Antibody Fv design against an ACT domain-containing protein

The target is an ACT domain-containing protein from a Gemmatimonadota bacterium.

Target sequence: MSVPMAYALSLHVDQDLLALGRAIGELRRRNLKVSAITLGPGADAGQARLTVIVDADEGTVEMAMRKLLKVSGVRGAMRELQ

Starting Fv, numbered sequentially along each chain: VH: QVQLQESGPGLVKPSETLSLTCTVSGGSKSFRYQSWGWIRQPPGKGLEWIGSIRVRGGTNYNPSLKSRVTISVDTSKNQFSLKMNSMTAADTAVYYCARINYVLVPGNETTLEIVFRYWGQGTLVTVSS VL: QSALTQPPSVSGAPGQRVAISCTGSSADSLGGSFVHWYQQLPRTAPKLLIYGGKFRLSGVPDRFSGSQSGTSASLVITGLQPEDEADYFCQSSDLSTNSQVFGTGTKVTVL

Computed backbone of the complex, before any changes:
Amino acid sequence: MSVPMAYALSLHVDQDLLALGRAIGELRRRNLKVSAITLGPGADAGQARLTVIVDADEGTVEMAMRKLLKVSGVRGAMRELQ
Amino acid sequence: QVQLQESGPGLVKPSETLSLTCTVSGGSKSFRYQSWGWIRQPPGKGLEWIGSIRVRGGTNYNPSLKSRVTISVDTSKNQFSLKMNSMTAADTAVYYCARINYVLVPGNETTLEIVFRYWGQGTLVTVSS
Amino acid sequence: QSALTQPPSVSGAPGQRVAISCTGSSADSLGGSFVHWYQQLPRTAPKLLIYGGKFRLSGVPDRFSGSQSGTSASLVITGLQPEDEADYFCQSSDLSTNSQVFGTGTKVTVL
């Protein structure tokens, strides 16, 4: 584990409150330090883009991405160091 | 607003070593935790991945080039470099540096994949006798 | 040895639909990974359009769409515009060697 850094996680999620709630719940279960959550229109109909800024080390962020992709309604993820 | 800029010689003699540097500026906050790549494109032809470097994950090289390529990072200068030995005319190409983002999509095996999100403008390297 | 084959060129009139295929070699098609798509306008660096077979980056017009099944992936441009005239490349990982492979490239011509 290394130094915590700010990462943007850009998630493609289904556009429904249950999918969004499950994604946010996974972030909470992992006890991640979140400084921002932004919801915007997705690339396709029925999709949303959920962007989350997390403060964590790279390994913790990678594990979070893997867990998020197992959540029903989460279809893809990209991470970018801020 | 990350910006990448390749620099180095535009002309290299056959059998000599190419040395290119990519300088990273703007937007980027933590250079030493980023992952980088080098890609080249012969004039009028397609893209060829040369190699990638992750600060904590090491280096990966195109198997066809691996014996003569080295990628390195200088965190004090926000730079990363490409060294390619034994240049020939076939190595004449535009050389691009790029910053890597990681993506994940559900599948049989959930593996982080890389994409080249931000690119330099490219620099033409001609190998001429 | 992984290879990604694309048609050398496709063409269409403005407003039409064009499709670009990206096909892996016969062994492990696409190497068990997903296909990412890049647009390269004349004399410029490539630009990432789509990752993971179908996920468009912010700012990419919705007339660009991607799909992936089995041994191949496809990039479709509907409502073709003159500014779409460019070279298009797919990219995938060979997970067994941690290698990156680009497709052979497709020139899209707008008539």
């Amino acid at each position: 584990m290394s130094v915590p850094m700010a990462y943007a996680l850009s998630l493609h999620v289904d556009q429904d409150l249950l999918a969004l709630g499950r994604a946010i719940g996974e972030l909470r279960r992992r006890n991640l330090k979140v400084s921002a959550i932004t919801l915007g229109p997705g690339a396709d109909a029925g999709q949303a883009r959920l962007t989350v800024i997390v403060d964590a080390d790279e390994g913790t962020v990678e594990m979070a991405m893997r867990k998020l992709l197992k959540v029903s309604g989460v279809r893809g993820a990209m991470r970018e160091l801020q | 607003q990350v910006q990448l800029q390749e620099s180095g010689p535009g002309l290299v003699k056959p059998s000599e070593t190419l040395s290119l540097t990519c300088t990273v500026s703007g937007g980027s906050k933590s250079f030493r935790y980023q992952s980088w790549g080098w890609i080249r494109q012969p004039p009028g032809k397609g893209l060829e991945w040369i190699g990638s470097i992750r600060v904590r994950g090491g280096t990966n090289y195109n198997p066809s080039l691996k014996s003569r390529v080295t990628i390195s990072v200088d965190t004090s200068k926000n730079q990363f470099s490409l060294k390619m030995n034994s240049m020939t005319a076939a190595d004449t190409a535009v050389y691009y540096c790029a910053r890597i983002n990681y993506v994940l999509v559900p599948g049989n095996e959930t593996t982080l994949e890389i994409v080249f999100r931000y690119w330099g403008q490219g620099t033409l390297v001609t190998v001429s006798s | 040895q992984s290879a990604l084959t694309q048609p050398p060129s496709v063409s269409g009139a403005p407003g039409q639909r064009v499709a670009i295929s990206c096909t892996g070699s016969s062994a492990d098609s696409l190497g068990g990974s997903f296909v990412h798509w890049y647009q390269q306008l004349p004399r410029t660096a490539p630009k990432l359009l789509i990752y993971g077979g179908k996920f468009r980056l912010s700012g990419v017009p919705d007339r660009f769409s991607g799909s992936q099944s089995g041994t191949s992936a496809s990039l479709v441009i509907t409502g073709l515009q003159p500014e779409d005239e460019a070279d298009y490349f797919c990219q995938s990982s060979d997970l067994s060697t941690n290698s990156q492979v680009f497709g052979t490239g497709t020139k899209v011509t707008v008539l």

All structures and binding changes here are computational predictions, not measurements.

The first mutant is heavy Q34I, in CDR-H1, where Gln34 rests against target Leu81. Predicted binding is stronger, and this becomes the running best. Ile34 keeps the contact, probably suiting leucine better than a polar amide does. Heavy Arg99 trades its salt bridge with target Glu80 for a hydrogen bond to the Leu81 backbone, and heavy Arg54 pairs with target Glu58, though close to the like-charged Arg79.

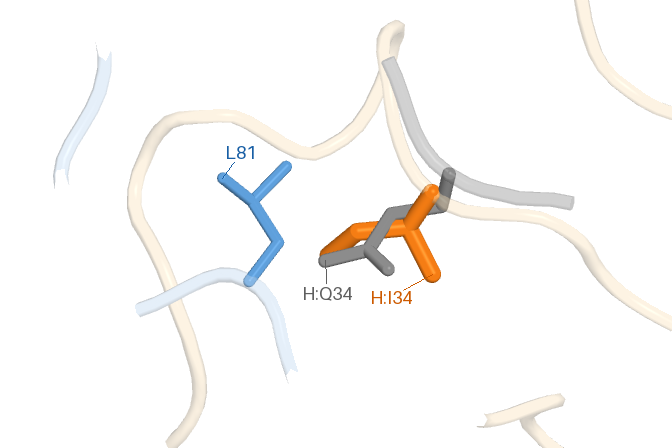
Heavy Q34I beside target Leu81, with the old side chain gray, the new one orange and target residues blue. Dashes in these pictures mark polar contacts in a single prediction; some don't hold up in repeat predictions, and the text doesn't count them.

Heavy L104I alters a CDR-H3 leucine that lies against Met65, Arg66 and Leu69 of a target helix and shares a backbone hydrogen bond with target Ala77. The mutant scores below the running best. Ile104 retains these contacts, but heavy Leu112 loses touch with Met65, so the branched shape may slightly disturb neighboring packing.

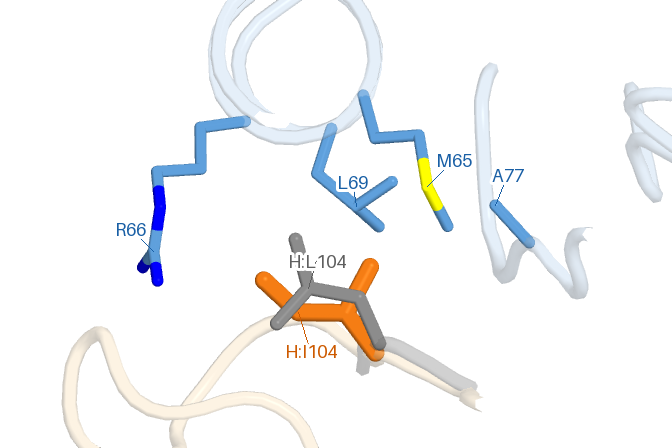
Heavy L104I with target Met65, Arg66, Leu69 and Ala77.

Heavy L104N puts an amide in place of the same helix-facing leucine. This is a predicted loss. Asn104 holds on to target Ala77 and Leu69 but gives up Met65 and Arg66, and heavy Thr110 and Leu112 also lose their helix contacts. A short polar group likely covers this greasy patch poorly.

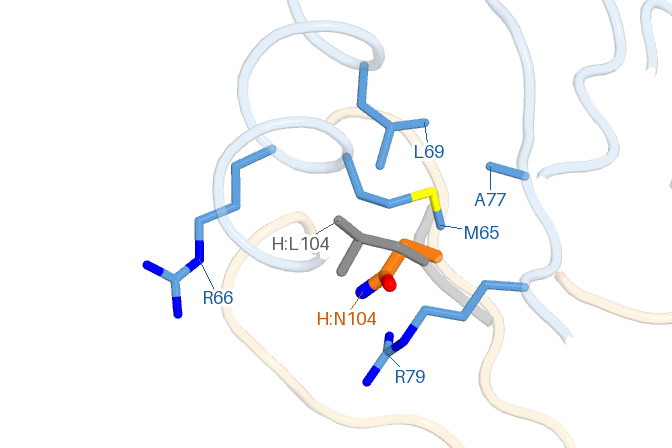
Heavy L104N with target Met65, Arg66, Leu69, Ala77 and Arg79.

In CDR-H3, heavy Y118K replaces a tyrosine that leans on target Glu80 and hydrogen-bonds to it. Predicted binding is much weaker. Despite its complementary charge, Lys118 makes no lasting target contact. Heavy Asn101 loses its own hydrogen bond to Glu80, while heavy Arg99 regains its salt bridge. The rigid ring probably positions a bonding partner better than a flexible lysine can.

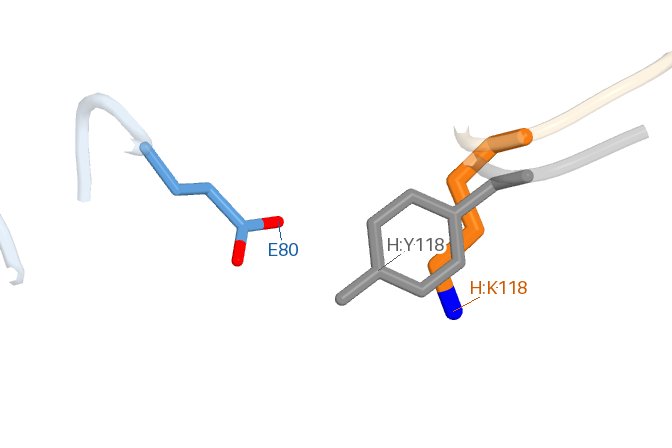
Heavy Y118K with target Glu80.

Light Y51H changes a framework tyrosine that touches target His12, Ala77 and Met78, with hydrogen bonds to His12 and the Ala77 backbone. It comes out far behind in the prediction. His51 still bonds to His12 and meets Met78, but the smaller ring seems unable to reach Ala77. Light Arg56 also loses a backbone hydrogen bond to His12, and heavy Leu112 leaves the target helix.

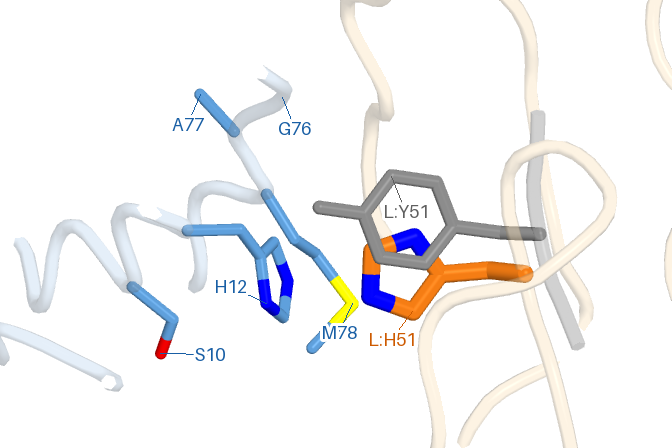
Light Y51H with target Ser10, His12, Gly76, Ala77 and Met78.

Light Y51F removes only the hydroxyl through which that tyrosine bonds to target His12 and Ala77. The mutant scores below the running best. Phe51 preserves the packing but neither hydrogen bond, and light Arg56 again loses its bond to His12. Together, the two substitutions suggest that both the full ring and its hydroxyl contribute.

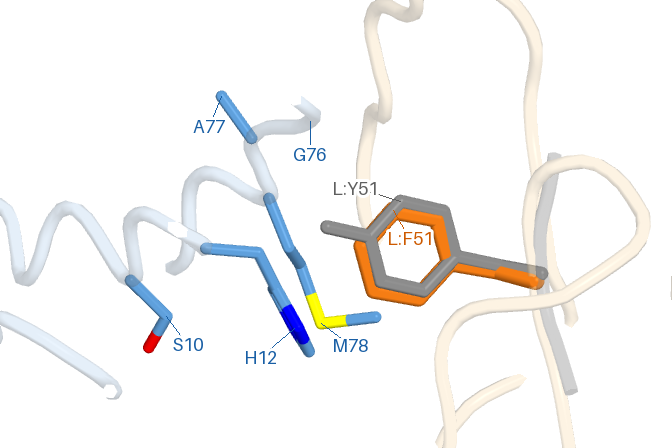
Light Y51F with target Ser10, His12, Gly76, Ala77 and Met78.

Heavy I34N swaps the isoleucine against target Leu81 for asparagine. The result is a large predicted loss. Asn34 still touches Leu81, but heavy Arg99 switches from that residue's backbone back to Glu80, and heavy Asn101 stops packing against Glu80. As with the original glutamine, an amide appears poorly suited to this nonpolar neighbor.

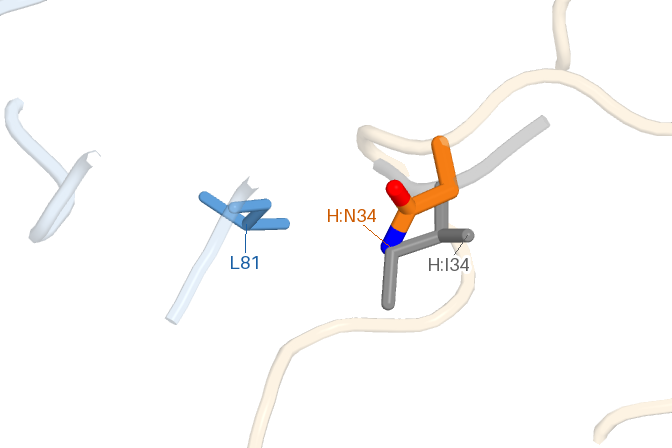
Heavy I34N with target Leu81.

Heavy V103F enlarges a CDR-H3 valine that sits on target Met78. Predicted binding is much weaker. Phe103 finds no partner beyond Met78, while heavy Thr110 loses its bond to target Arg66 and heavy Leu112 loses Glu62 and Met65. The bulky ring may push the loop away from the helix.

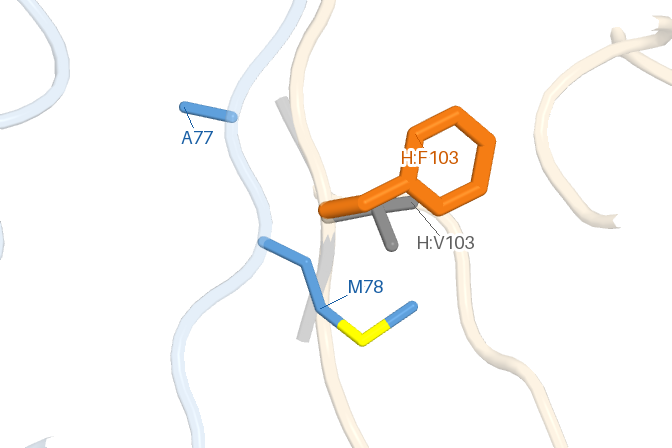
Heavy V103F with target Ala77 and Met78.

Heavy I34A trims the side chain resting on target Leu81 to a methyl group. The mutant comes out ahead in the prediction and becomes the running best. Ala34 only grazes Leu81, but heavy Arg117 gains a salt bridge with target Glu80 and light Leu57 meets Met78. Avoiding an amide here seems to matter more than filling space, and a smaller residue may let the surrounding loops settle.

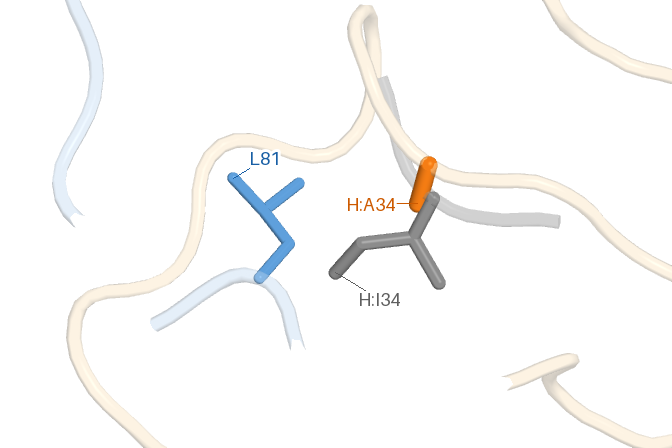
Heavy I34A with target Leu81.

Heavy L112Y replaces the CDR-H3 leucine lying against Glu62 and Met65 of the target helix. It scores far below the running best. Tyr112 keeps both contacts, reaches target Arg66 and Arg79, and bonds to the Glu62 backbone. However, the recently gained contacts of heavy Arg117 and light Leu57 vanish, so accommodating the ring may cost more elsewhere than it gains locally.

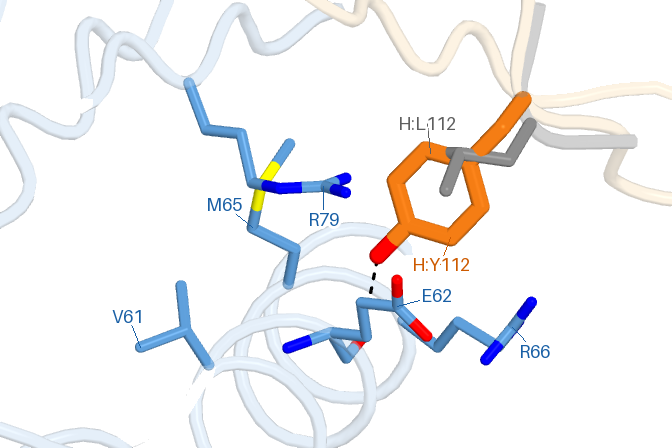
Heavy L112Y with target Val61, Glu62, Met65, Arg66 and Arg79.

In CDR-H1, heavy Y33I changes the tyrosine that covers Val3 and Met5 near the target's N-terminus. This is a large predicted loss. Ile33 touches Met5 and Leu81 but misses Val3, and heavy Thr110 and light Leu57 lose their contacts with target Arg66 and Met78, respectively. Hydrophobicity alone apparently cannot replace the ring's reach.

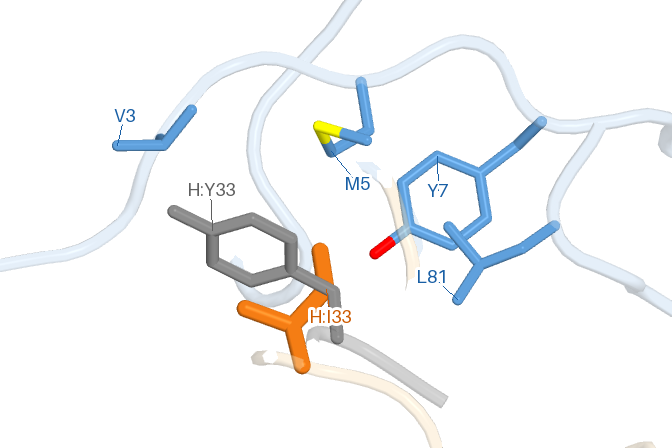
Heavy Y33I with target Val3, Met5, Tyr7 and Leu81.

Heavy Y33N tries a small polar residue in place of the same ring over target Val3 and Met5. It comes out far behind in the prediction. Asn33 likewise exchanges Val3 for Leu81. The salt bridges from heavy Arg56 to target Glu58 and heavy Arg117 to Glu80 disappear, as does the light Leu57 contact. Both replacements point to a need for a broad side chain spanning Val3 and Met5.

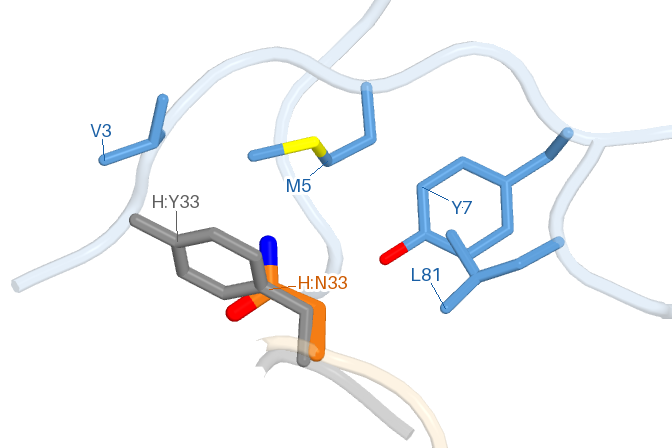
Heavy Y33N with target Val3, Met5, Tyr7 and Leu81.

Heavy P106A replaces a CDR-H3 proline that touches target Leu69. Predicted binding is much stronger, and the mutant becomes the running best, with Ala34 carried forward. Ala106 lies against target Arg75 and forms a backbone-to-backbone hydrogen bond with it, while heavy Glu109 picks up Leu69 and Lys70. Proline lacks a backbone NH and restricts loop shape, so alanine probably lets the loop pair further along the target strand.

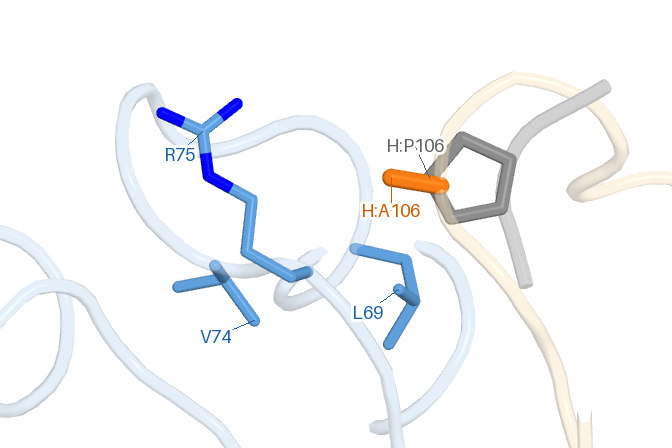
Heavy P106A with target Leu69, Val74 and Arg75.

Heavy T110Y alters a CDR-H3 threonine whose backbone hydrogen-bonds to target Arg66. The mutant scores about level with the running best and is not kept. Tyr110 gives up that bond but rests on target Lys70 and hydrogen-bonds to it, which looks like an even exchange.

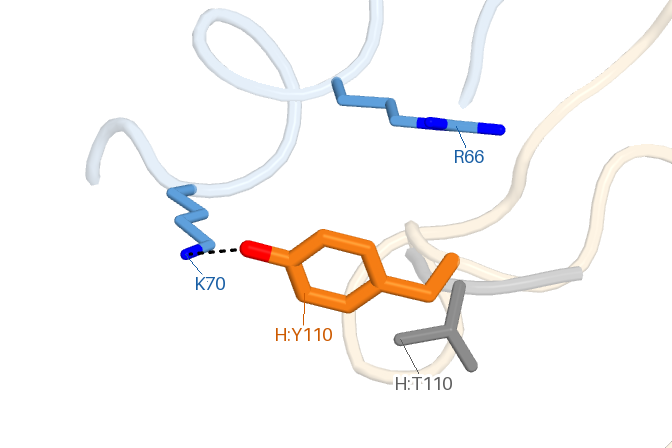
Heavy T110Y with target Arg66 and Lys70.

Heavy L104I returns, now alongside Ala34 and Ala106, with Leu104 still touching target Met65, Arg66, Leu69 and Ala77. Predicted binding is essentially unchanged, and the leucine stays. Ile104 reproduces those contacts, though heavy Glu109 loses its hold on target Arg66 and Lys70. The cost of isoleucine seems to depend on the surrounding design, and the contacts do not clearly explain why.

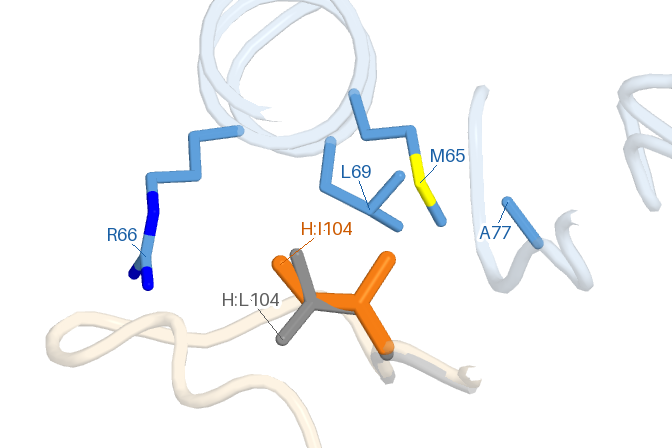
Heavy L104I with target Met65, Arg66, Leu69 and Ala77.

The best design overall carries heavy Q34A and P106A. It scores far above the starting Fv, with a confidently predicted interface.

Final sequences: VH: QVQLQESGPGLVKPSETLSLTCTVSGGSKSFRYASWGWIRQPPGKGLEWIGSIRVRGGTNYNPSLKSRVTISVDTSKNQFSLKMNSMTAADTAVYYCARINYVLVAGNETTLEIVFRYWGQGTLVTVSS VL: QSALTQPPSVSGAPGQRVAISCTGSSADSLGGSFVHWYQQLPRTAPKLLIYGGKFRLSGVPDRFSGSQSGTSASLVITGLQPEDEADYFCQSSDLSTNSQVFGTGTKVTVL

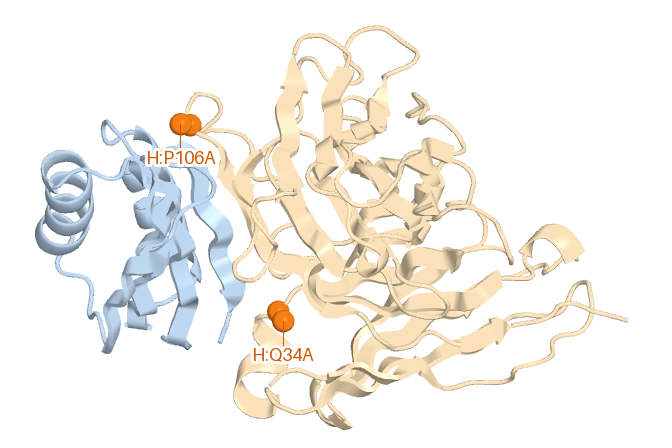
The final complex, with the target pale blue, the binder pale orange and the side chains that differ from the start as orange spheres.

Against this target, the predictions favor a CDR-H3 whose backbone pairs with the target strand, through heavy Tyr102 to Arg79, Leu104 to Ala77 and Ala106 to Arg75. Along that loop they prefer alanine to proline at heavy 106, a compact valine at 103 against Met78, and aliphatic residues at 104 and 112 against the helix around Met65. Leucine is the safest choice at both, while heavy 110 tolerates threonine or tyrosine.

Three tyrosines are worth keeping: heavy Tyr33 over Val3 and Met5, heavy Tyr118 at Glu80, and light Tyr51 between His12 and Ala77. Beside target Leu81, heavy 34 does best small and nonpolar. The predictions disfavor amides at heavy 33, 34 and 104, aromatic bulk at heavy 103 and 112, and lysine at heavy 118, even next to a glutamate.